Q: What is the target, and where does the binder sit?

A: It is profilin, a small actin-binding protein, from land plants. The binder, a nanobody, is modelled against the helices near profilin's two ends and some neighbouring loops. All structures and binding outcomes here are computed, and none has been checked by experiment.

Q: These are the starting sequences, each numbered sequentially, without an antibody numbering scheme.

Target: MSWNAYVDDHLMAPFATGDTLTAAGIIGIDDQAMWAYSSKFPEMKPQEVKDIINAFEDSGPLAEKGLFLGGVKYLVVQGDPGVVIRGKKTQGGVTIKKTNMCLIIGLYDDPVTGGQCNSVVEKIGDYLCEQGF

Nanobody: QVQLQESGGGLVQAGGSLRLSCAGSGRLSDDALLAWFRQAPGKEREFVSSIFRSSDSIVYRDSVKGRFTIARDNAANAVYLQMNSLKPEDTAVYYCAAMEPRTLKVYWGQGTQVTVSS

Predicted starting complex, target first:
Amino acid sequence: MSWNAYVDDHLMAPFATGDTLTAAGIIGIDDQAMWAYSSKFPEMKPQEVKDIINAFEDSGPLAEKGLFLGGVKYLVVQGDPGVVIRGKKTQGGVTIKKTNMCLIIGLYDDPVTGGQCNSVVEKIGDYLCEQGF
Amino acid sequence: QVQLQESGGGLVQAGGSLRLSCAGSGRLSDDALLAWFRQAPGKEREFVSSIFRSSDSIVYRDSVKGRFTIARDNAANAVYLQMNSLKPEDTAVYYCAAMEPRTLKVYWGQGTQVTVSS
Repeated sequence: MSWNAYVDDHLMAPFATGDTLTAAGIIGIDDQAMWAYSSKFPEMKPQEVKDIINAFEDSGPLAEKGLFLGGVKYLVVQGDPGVVIRGKKTQGGVTIKKTNMCLIIGLYDDPVTGGQCNSVVEKIGDYLCEQGF
Repeated sequence: QVQLQESGGGLVQAGGSLRLSCAGSGRLSDDALLAWFRQAPGKEREFVSSIFRSSDSIVYRDSVKGRFTIARDNAANAVYLQMNSLKPEDTAVYYCAAMEPRTLKVYWGQGTQVTVSS
């Protein structure tokens, strides 16, 4: 799996605390397919992927109904319209960063914070965007 | 060091065809992603198509599906873009790119101009 090294080496790298994200994945926007995922990344339902992609154009539906990954519901919290979607669940959350060709996704559980997840996911996504990806 | 050089651009009438080539020098890992991007005047660079060096997993931008075909020749260290049924909105500078998974390093070509007149 050619993109799995991006996930394993960059998204799943330990924080200074020694903790890691719970799971990470990369989904192609045009084909809506999993390009890469860590071992614990949930099996995404096709409608979940479509809803996430559409939310970067119109955040209203996800903000109203919630964000779902692998059937798990996250409450959408303040993100950056067209750029980043962030979600919270009881003891964890998700960060989804859009690039031109793919979505970079990080899932975390306590004690990893939303700030730590945002930092790694958005840094990698911002780099790809700066390169034109 | 990887260097990429595009060729094959030019002026063509709408409905016409062009084949872009990207010649690479240096070594790319088998995991590398090869891609074509384009940038029209006043617009941001946009993804066109990609292919992994290690598989036949191919992605196309929706607006080019059915008209453009990406191909690779790993022995020649090359990637190609066959562009058929060209439209004026395909006018852009086309860039070849390669991304290494282990370093996240992206190598870019210099670009080749494609102009579609109608």

Which parts meet?

A: The nanobody's CDR3 lies against target Y6, H10, Y127 and Q131. CDR1 and CDR2 reach target S2 and W3, while framework F37 and F47 cover target G132, F133 and M101. This design is the first reference, and each mutation is made in the nanobody that is the reference at the time.

Q: Should V106->M, in CDR3, go into affinity maturation?

A: Yes; it seems to boost predicted binding greatly, and becomes the reference. Valine touches target Q131 and F133, whereas methionine keeps only Q131. The benefit may come from the framework settling closer: binder F37 gains target Q131, and binder F47 gains target F133 and a backbone hydrogen bond to G132.

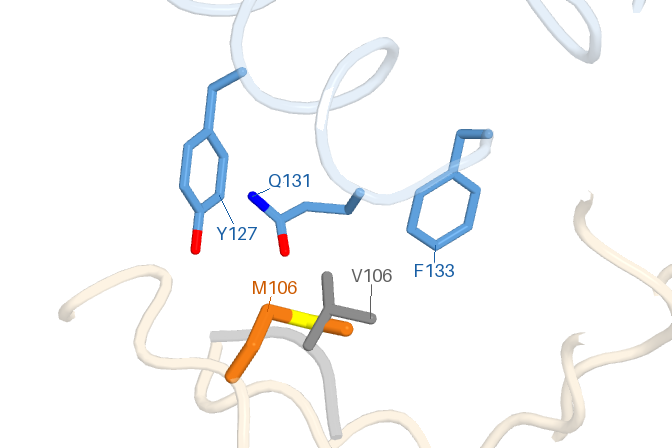
V106->M beside target Y127, Q131 and F133, with the old side chain gray, the new one orange and target residues blue. Throughout, dashed lines are the polar contacts of just the one model drawn; the text counts only contacts that most of the models share.

Q: Does the L104->H variant, also in CDR3, outperform the reference?

A: No; it is predicted to underperform badly. Leucine rests against target Y6, H10 and Y127, and its backbone hydrogen-bonds to Y127. With histidine, no reliable pose emerges. That aromatic patch probably prefers a nonpolar side chain of leucine's shape.

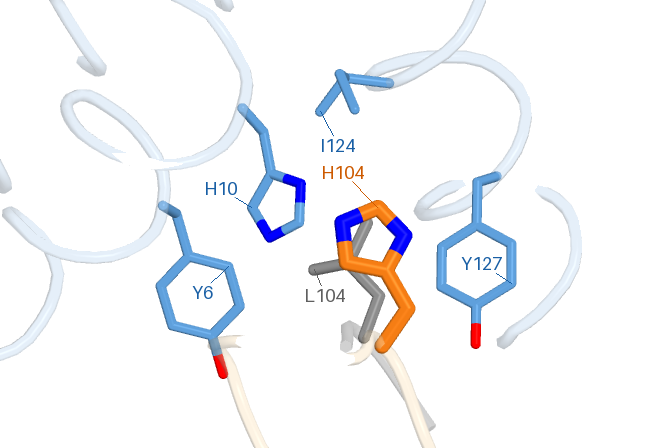
L104->H, overlaid on the reference pose, near target Y6, H10, I124 and Y127.

Q: Say whether L104->Y with M106->S raises binding.

A: It doesn't; predicted binding falls sharply. Tyrosine lies against target K123, I124 and Y127, giving up Y6, H10 and the backbone hydrogen bond. Serine swaps packing on target Q131 for a hydrogen bond, and binder M99 shifts from target Y6 and F133 to Y127 and Q131. The larger ring may displace the loop, but the two mutations cannot be judged separately.

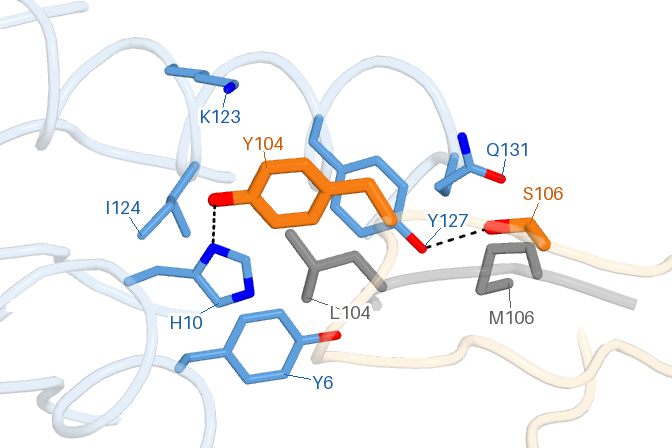
L104->Y and M106->S with target Y6, H10, K123, I124, Y127 and Q131.

Q: Should L33->R in CDR1 and T103->I in CDR3 go forward together?

A: No; they seem to undermine predicted binding severely, leaving no dependable pose. L33 sits against target W3 and F133, while T103 only grazes target H10. Burying a charge among those rings is a plausible cause, though neither mutation appears alone.

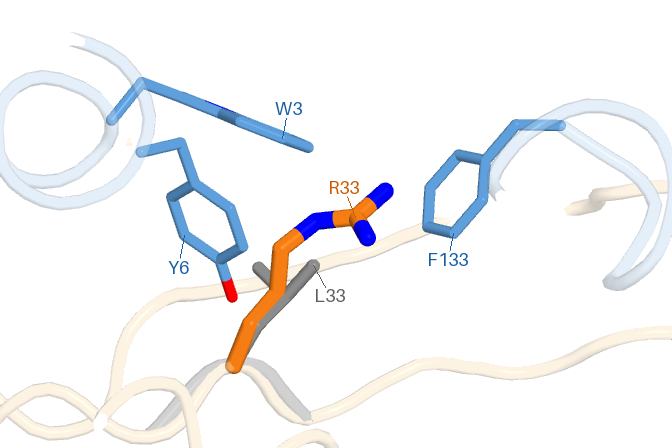
L33->R, overlaid on the reference pose, near target W3, Y6 and F133.

Q: Is it correct that R102->Y, in CDR3, outperforms the reference?

A: No; it is predicted to underperform. Both residues hydrogen-bond to target H10 through the backbone, and tyrosine adds packing on target D9. Elsewhere, binder M99 gains target W3 and binder F37 loses Q131. These small shifts do not clearly explain the decline.

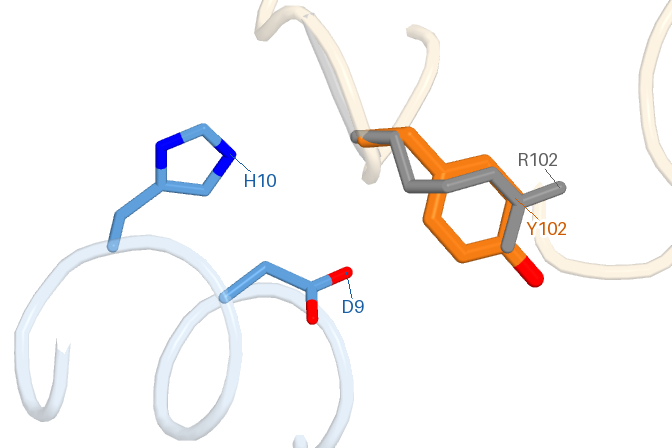
R102->Y beside target D9 and H10.

Q: Say whether L104->E raises binding.

A: It doesn't; it lowers predicted binding drastically. Leucine's fit against target Y6, H10 and Y127 gives way to a complex that cannot be placed with confidence. A carboxylate is costly to strip of water, which probably makes it a poor match for this patch.

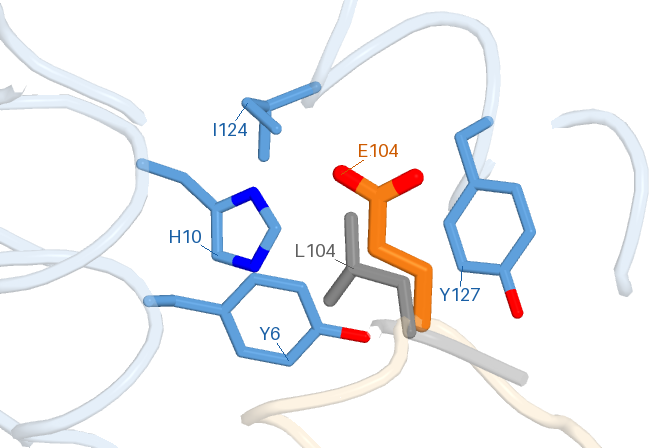
L104->E near target Y6, H10, I124 and Y127.

Q: Is T103->D worth taking into maturation?

A: No; it seems to weaken predicted binding. Threonine and aspartate both just brush target H10, so the contacts offer no explanation.

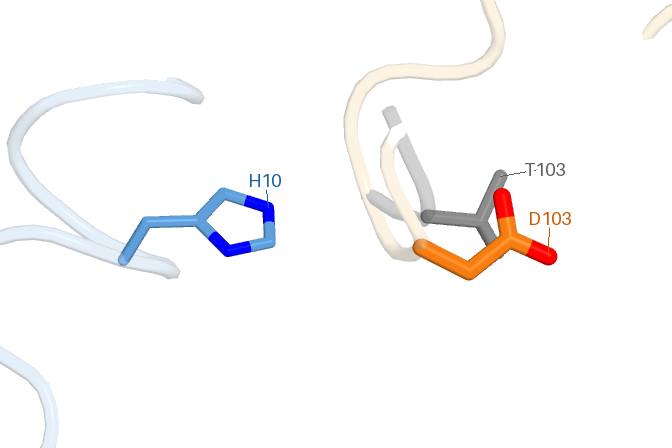
T103->D beside target H10.

Q: Does the variant with F52->Y and S55->N, both in CDR2, beat the reference?

A: No; it falls far behind in predicted binding. Tyrosine keeps phenylalanine's packing on target S2 and W3 and hydrogen-bonds to their backbone, but loses Y6. Asparagine drops serine's hydrogen bond to target S2. Binder L33 and W108 also lose target F133 and Q131, respectively. The new bonds apparently fail to repay these losses, and either mutation could be responsible.

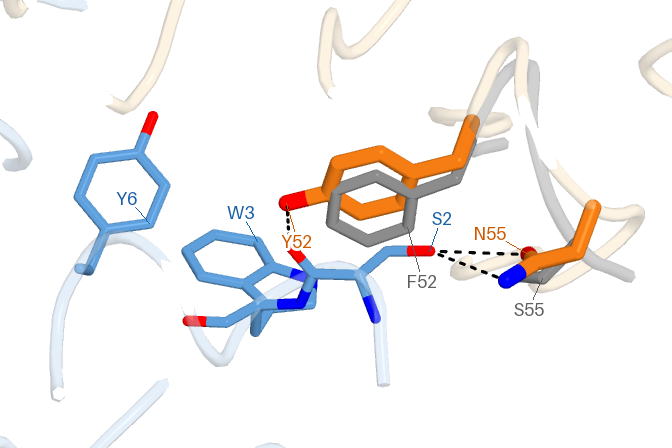
F52->Y and S55->N with target S2, W3 and Y6.

Q: Say whether S54->Q, in CDR2, together with L104->H raises binding.

A: It doesn't; predicted binding drops steeply, with no trustworthy pose. S54 has no stable contact in the reference, whereas L104 is seated on target Y6, H10 and Y127. Histidine alone does similar damage, so all this shows about glutamine is that it brings no rescue.

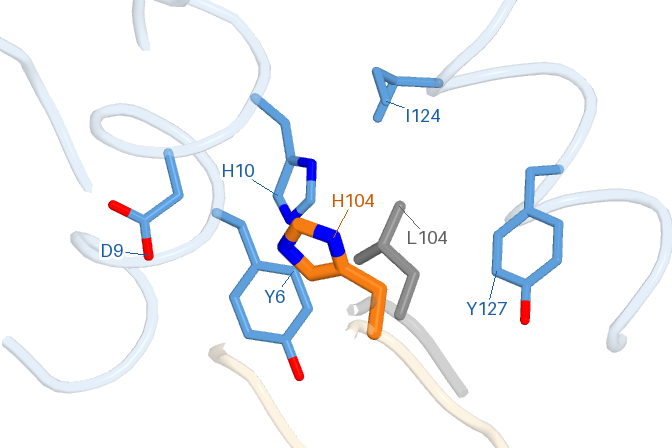
L104->H, overlaid on the reference pose, near target Y6, D9, H10, I124 and Y127.

Q: Should S57->D in CDR2 and E100->Y in CDR3 go into maturation?

A: Yes; the pair seems to boost predicted binding and joins M106 in the new reference. Neither makes much contact. Aspartate skims target S2 and W3, where serine skims only W3, and tyrosine has no steady partner, where glutamate grazes target Y6.

The effect may be indirect. Binder F52 and S54 now engage target M1, and binder L104 reaches target I124, although binder F52 and M99 leave target Y6 and binder L33 leaves F133. Neither mutation can be credited alone.

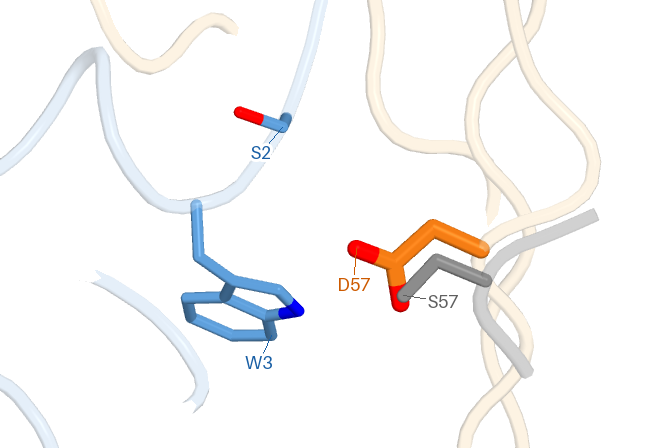
S57->D beside target S2 and W3.

Q: Does the reversion M106->V outperform this reference?

A: Yes; it is predicted to bind better and becomes the reference. Valine touches target Y127 as well as Q131, while methionine touches only Q131. Binder M99 also gains target Y127, and framework R45 hydrogen-bonds to the backbone of target E130. The earlier preference has flipped, suggesting that the better residue here depends on how the rest of the nanobody sits.

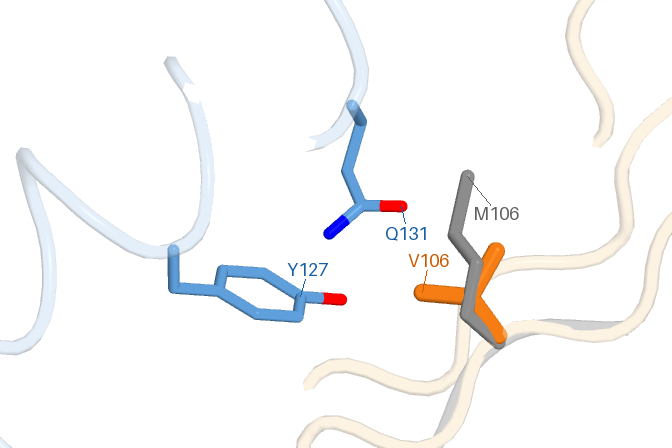
M106->V beside target Y127 and Q131.

Q: Say whether L33->F raises binding.

A: It doesn't; it lowers predicted binding. Leucine contacts target W3, but phenylalanine meets Y6 instead, and binder F37 loses target F133. Being hydrophobic is apparently not enough, and leucine's size and shape may matter.

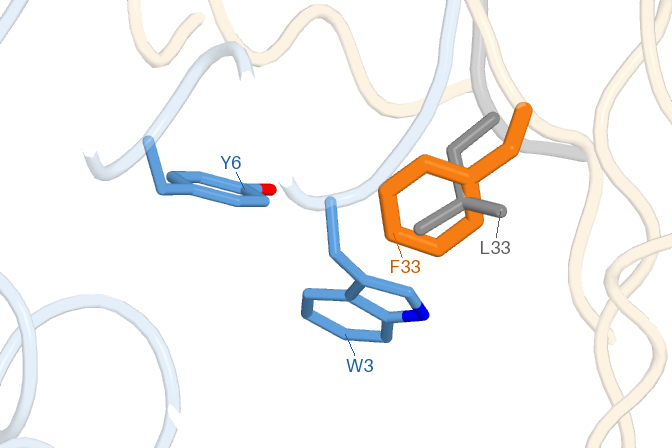
L33->F beside target W3 and Y6.

Q: Should P101->A, in CDR3, go into maturation?

A: It is optional; predicted binding seems unaffected, so the reference stays. Alanine retains the packing on target Y6 and the backbone hydrogen bond to H10, while losing A5. Binder F37 also loses target F133. The proline ring looks dispensable.

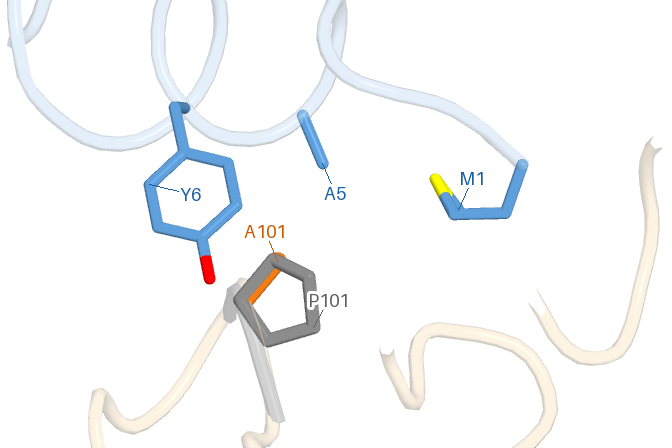
P101->A with target M1, A5 and Y6.

Q: Is it correct that V106->T outperforms the reference?

A: No; predicted performance is on par, and valine stays. Threonine has a similar shape and replaces packing on target Y127 and Q131 with hydrogen bonds to both. Their polar groups probably make this an even trade.

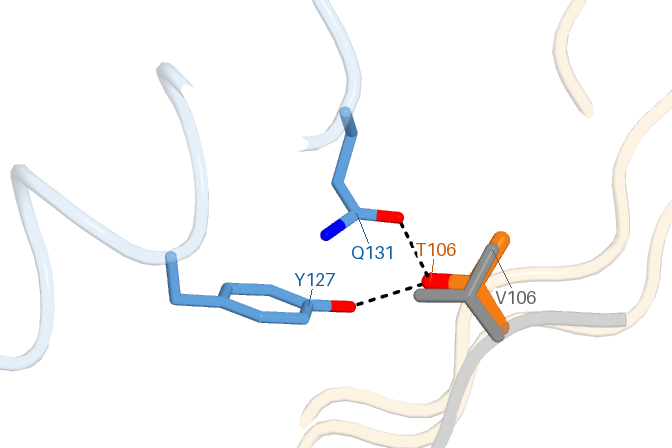
V106->T beside target Y127 and Q131.

Q: Say whether Y100->F raises binding.

A: It doesn't; predicted binding is flat, and tyrosine stays. Either ring makes only glancing contact with target Y127, so the hydroxyl seems to contribute little.

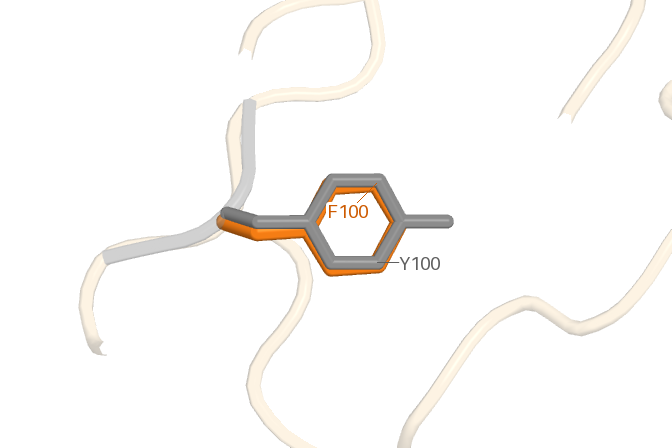
Y100->F, with no target residue near enough to be drawn.

Q: Does R102->N belong in the maturation round?

A: It is optional; predicted binding seems unchanged, and the reference stands. Arginine now forms a salt bridge with target D9. Asparagine loses it but keeps the backbone hydrogen bond to target H10, suggesting that the bridge adds little.

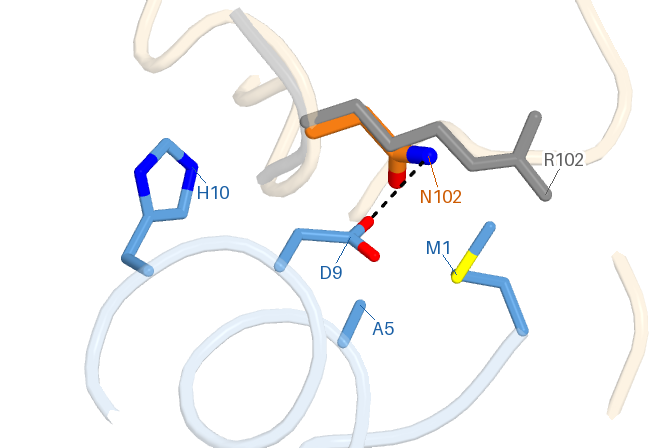
R102->N with target M1, A5, D9 and H10.

Q: Does R102->Y outperform the present reference?

A: No; it is predicted to be on par, so arginine stays. Tyrosine trades the salt bridge for packing on target M1, A5 and D9, and retains the backbone bond to H10. Binder D62 gains a backbone hydrogen bond to target D30. The broader packing may be why a mutation that is costly in the earlier reference is neutral here.

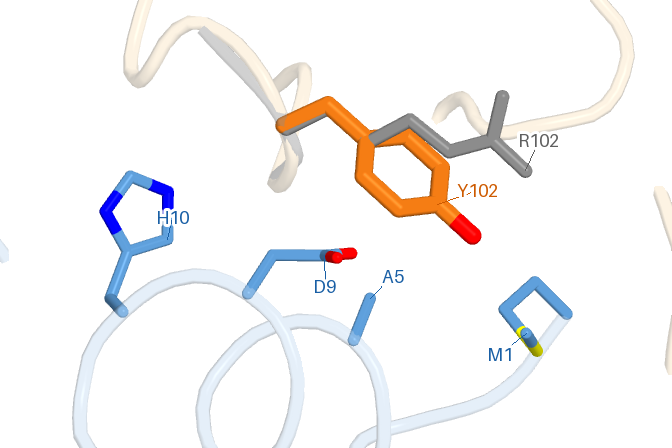
R102->Y with target M1, A5, D9 and H10.

Q: Which design comes out best overall?

A: The one carrying S57->D and E100->Y, with position 106 back at valine. It is predicted to bind far better than the starting nanobody, with a confidently modelled interface.

Final nanobody: QVQLQESGGGLVQAGGSLRLSCAGSGRLSDDALLAWFRQAPGKEREFVSSIFRSSDDIVYRDSVKGRFTIARDNAANAVYLQMNSLKPEDTAVYYCAAMYPRTLKVYWGQGTQVTVSS

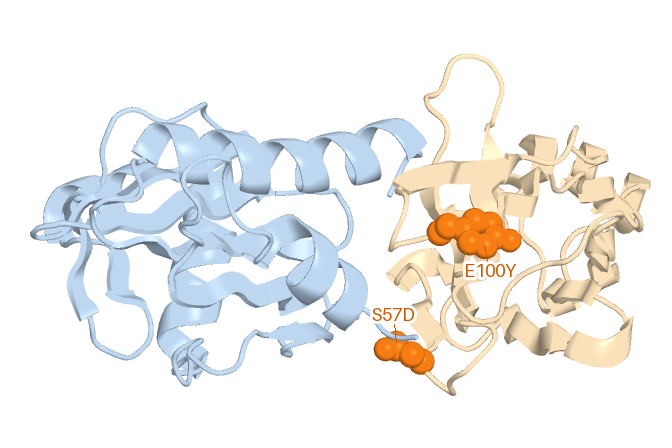
The final complex, with profilin pale blue, the nanobody pale orange and side chains that differ from the start as orange spheres.

Q: What does this target want from a binder?

A: The predictions favor well-fitted nonpolar side chains on its aromatic patches: leucine at binder 104 against target Y6, H10, I124 and Y127, and leucine at binder 33 against target W3. Binder F52, S54 and S55 hold profilin's N-terminus. Framework F37, R45 and F47 hold its C-terminus in the model, though they are never varied.

With D57 and Y100 in place as a pair, binder 106 favors compact valine or threonine beside target Y127 and Q131. Binder 100 accepts tyrosine or phenylalanine, 101 proline or alanine, and 102 arginine, asparagine or tyrosine, with the backbone bonds from 101 and 102 to target H10 preserved.

The predictions disfavor histidine or glutamate at binder 104, phenylalanine at 33 and aspartate at 103. They also disfavor the pairs L104->Y with M106->S, L33->R with T103->I, and F52->Y with S55->N. Preferences at 102 and 106 shift with the surrounding sequence, so they are worth rechecking after other mutations.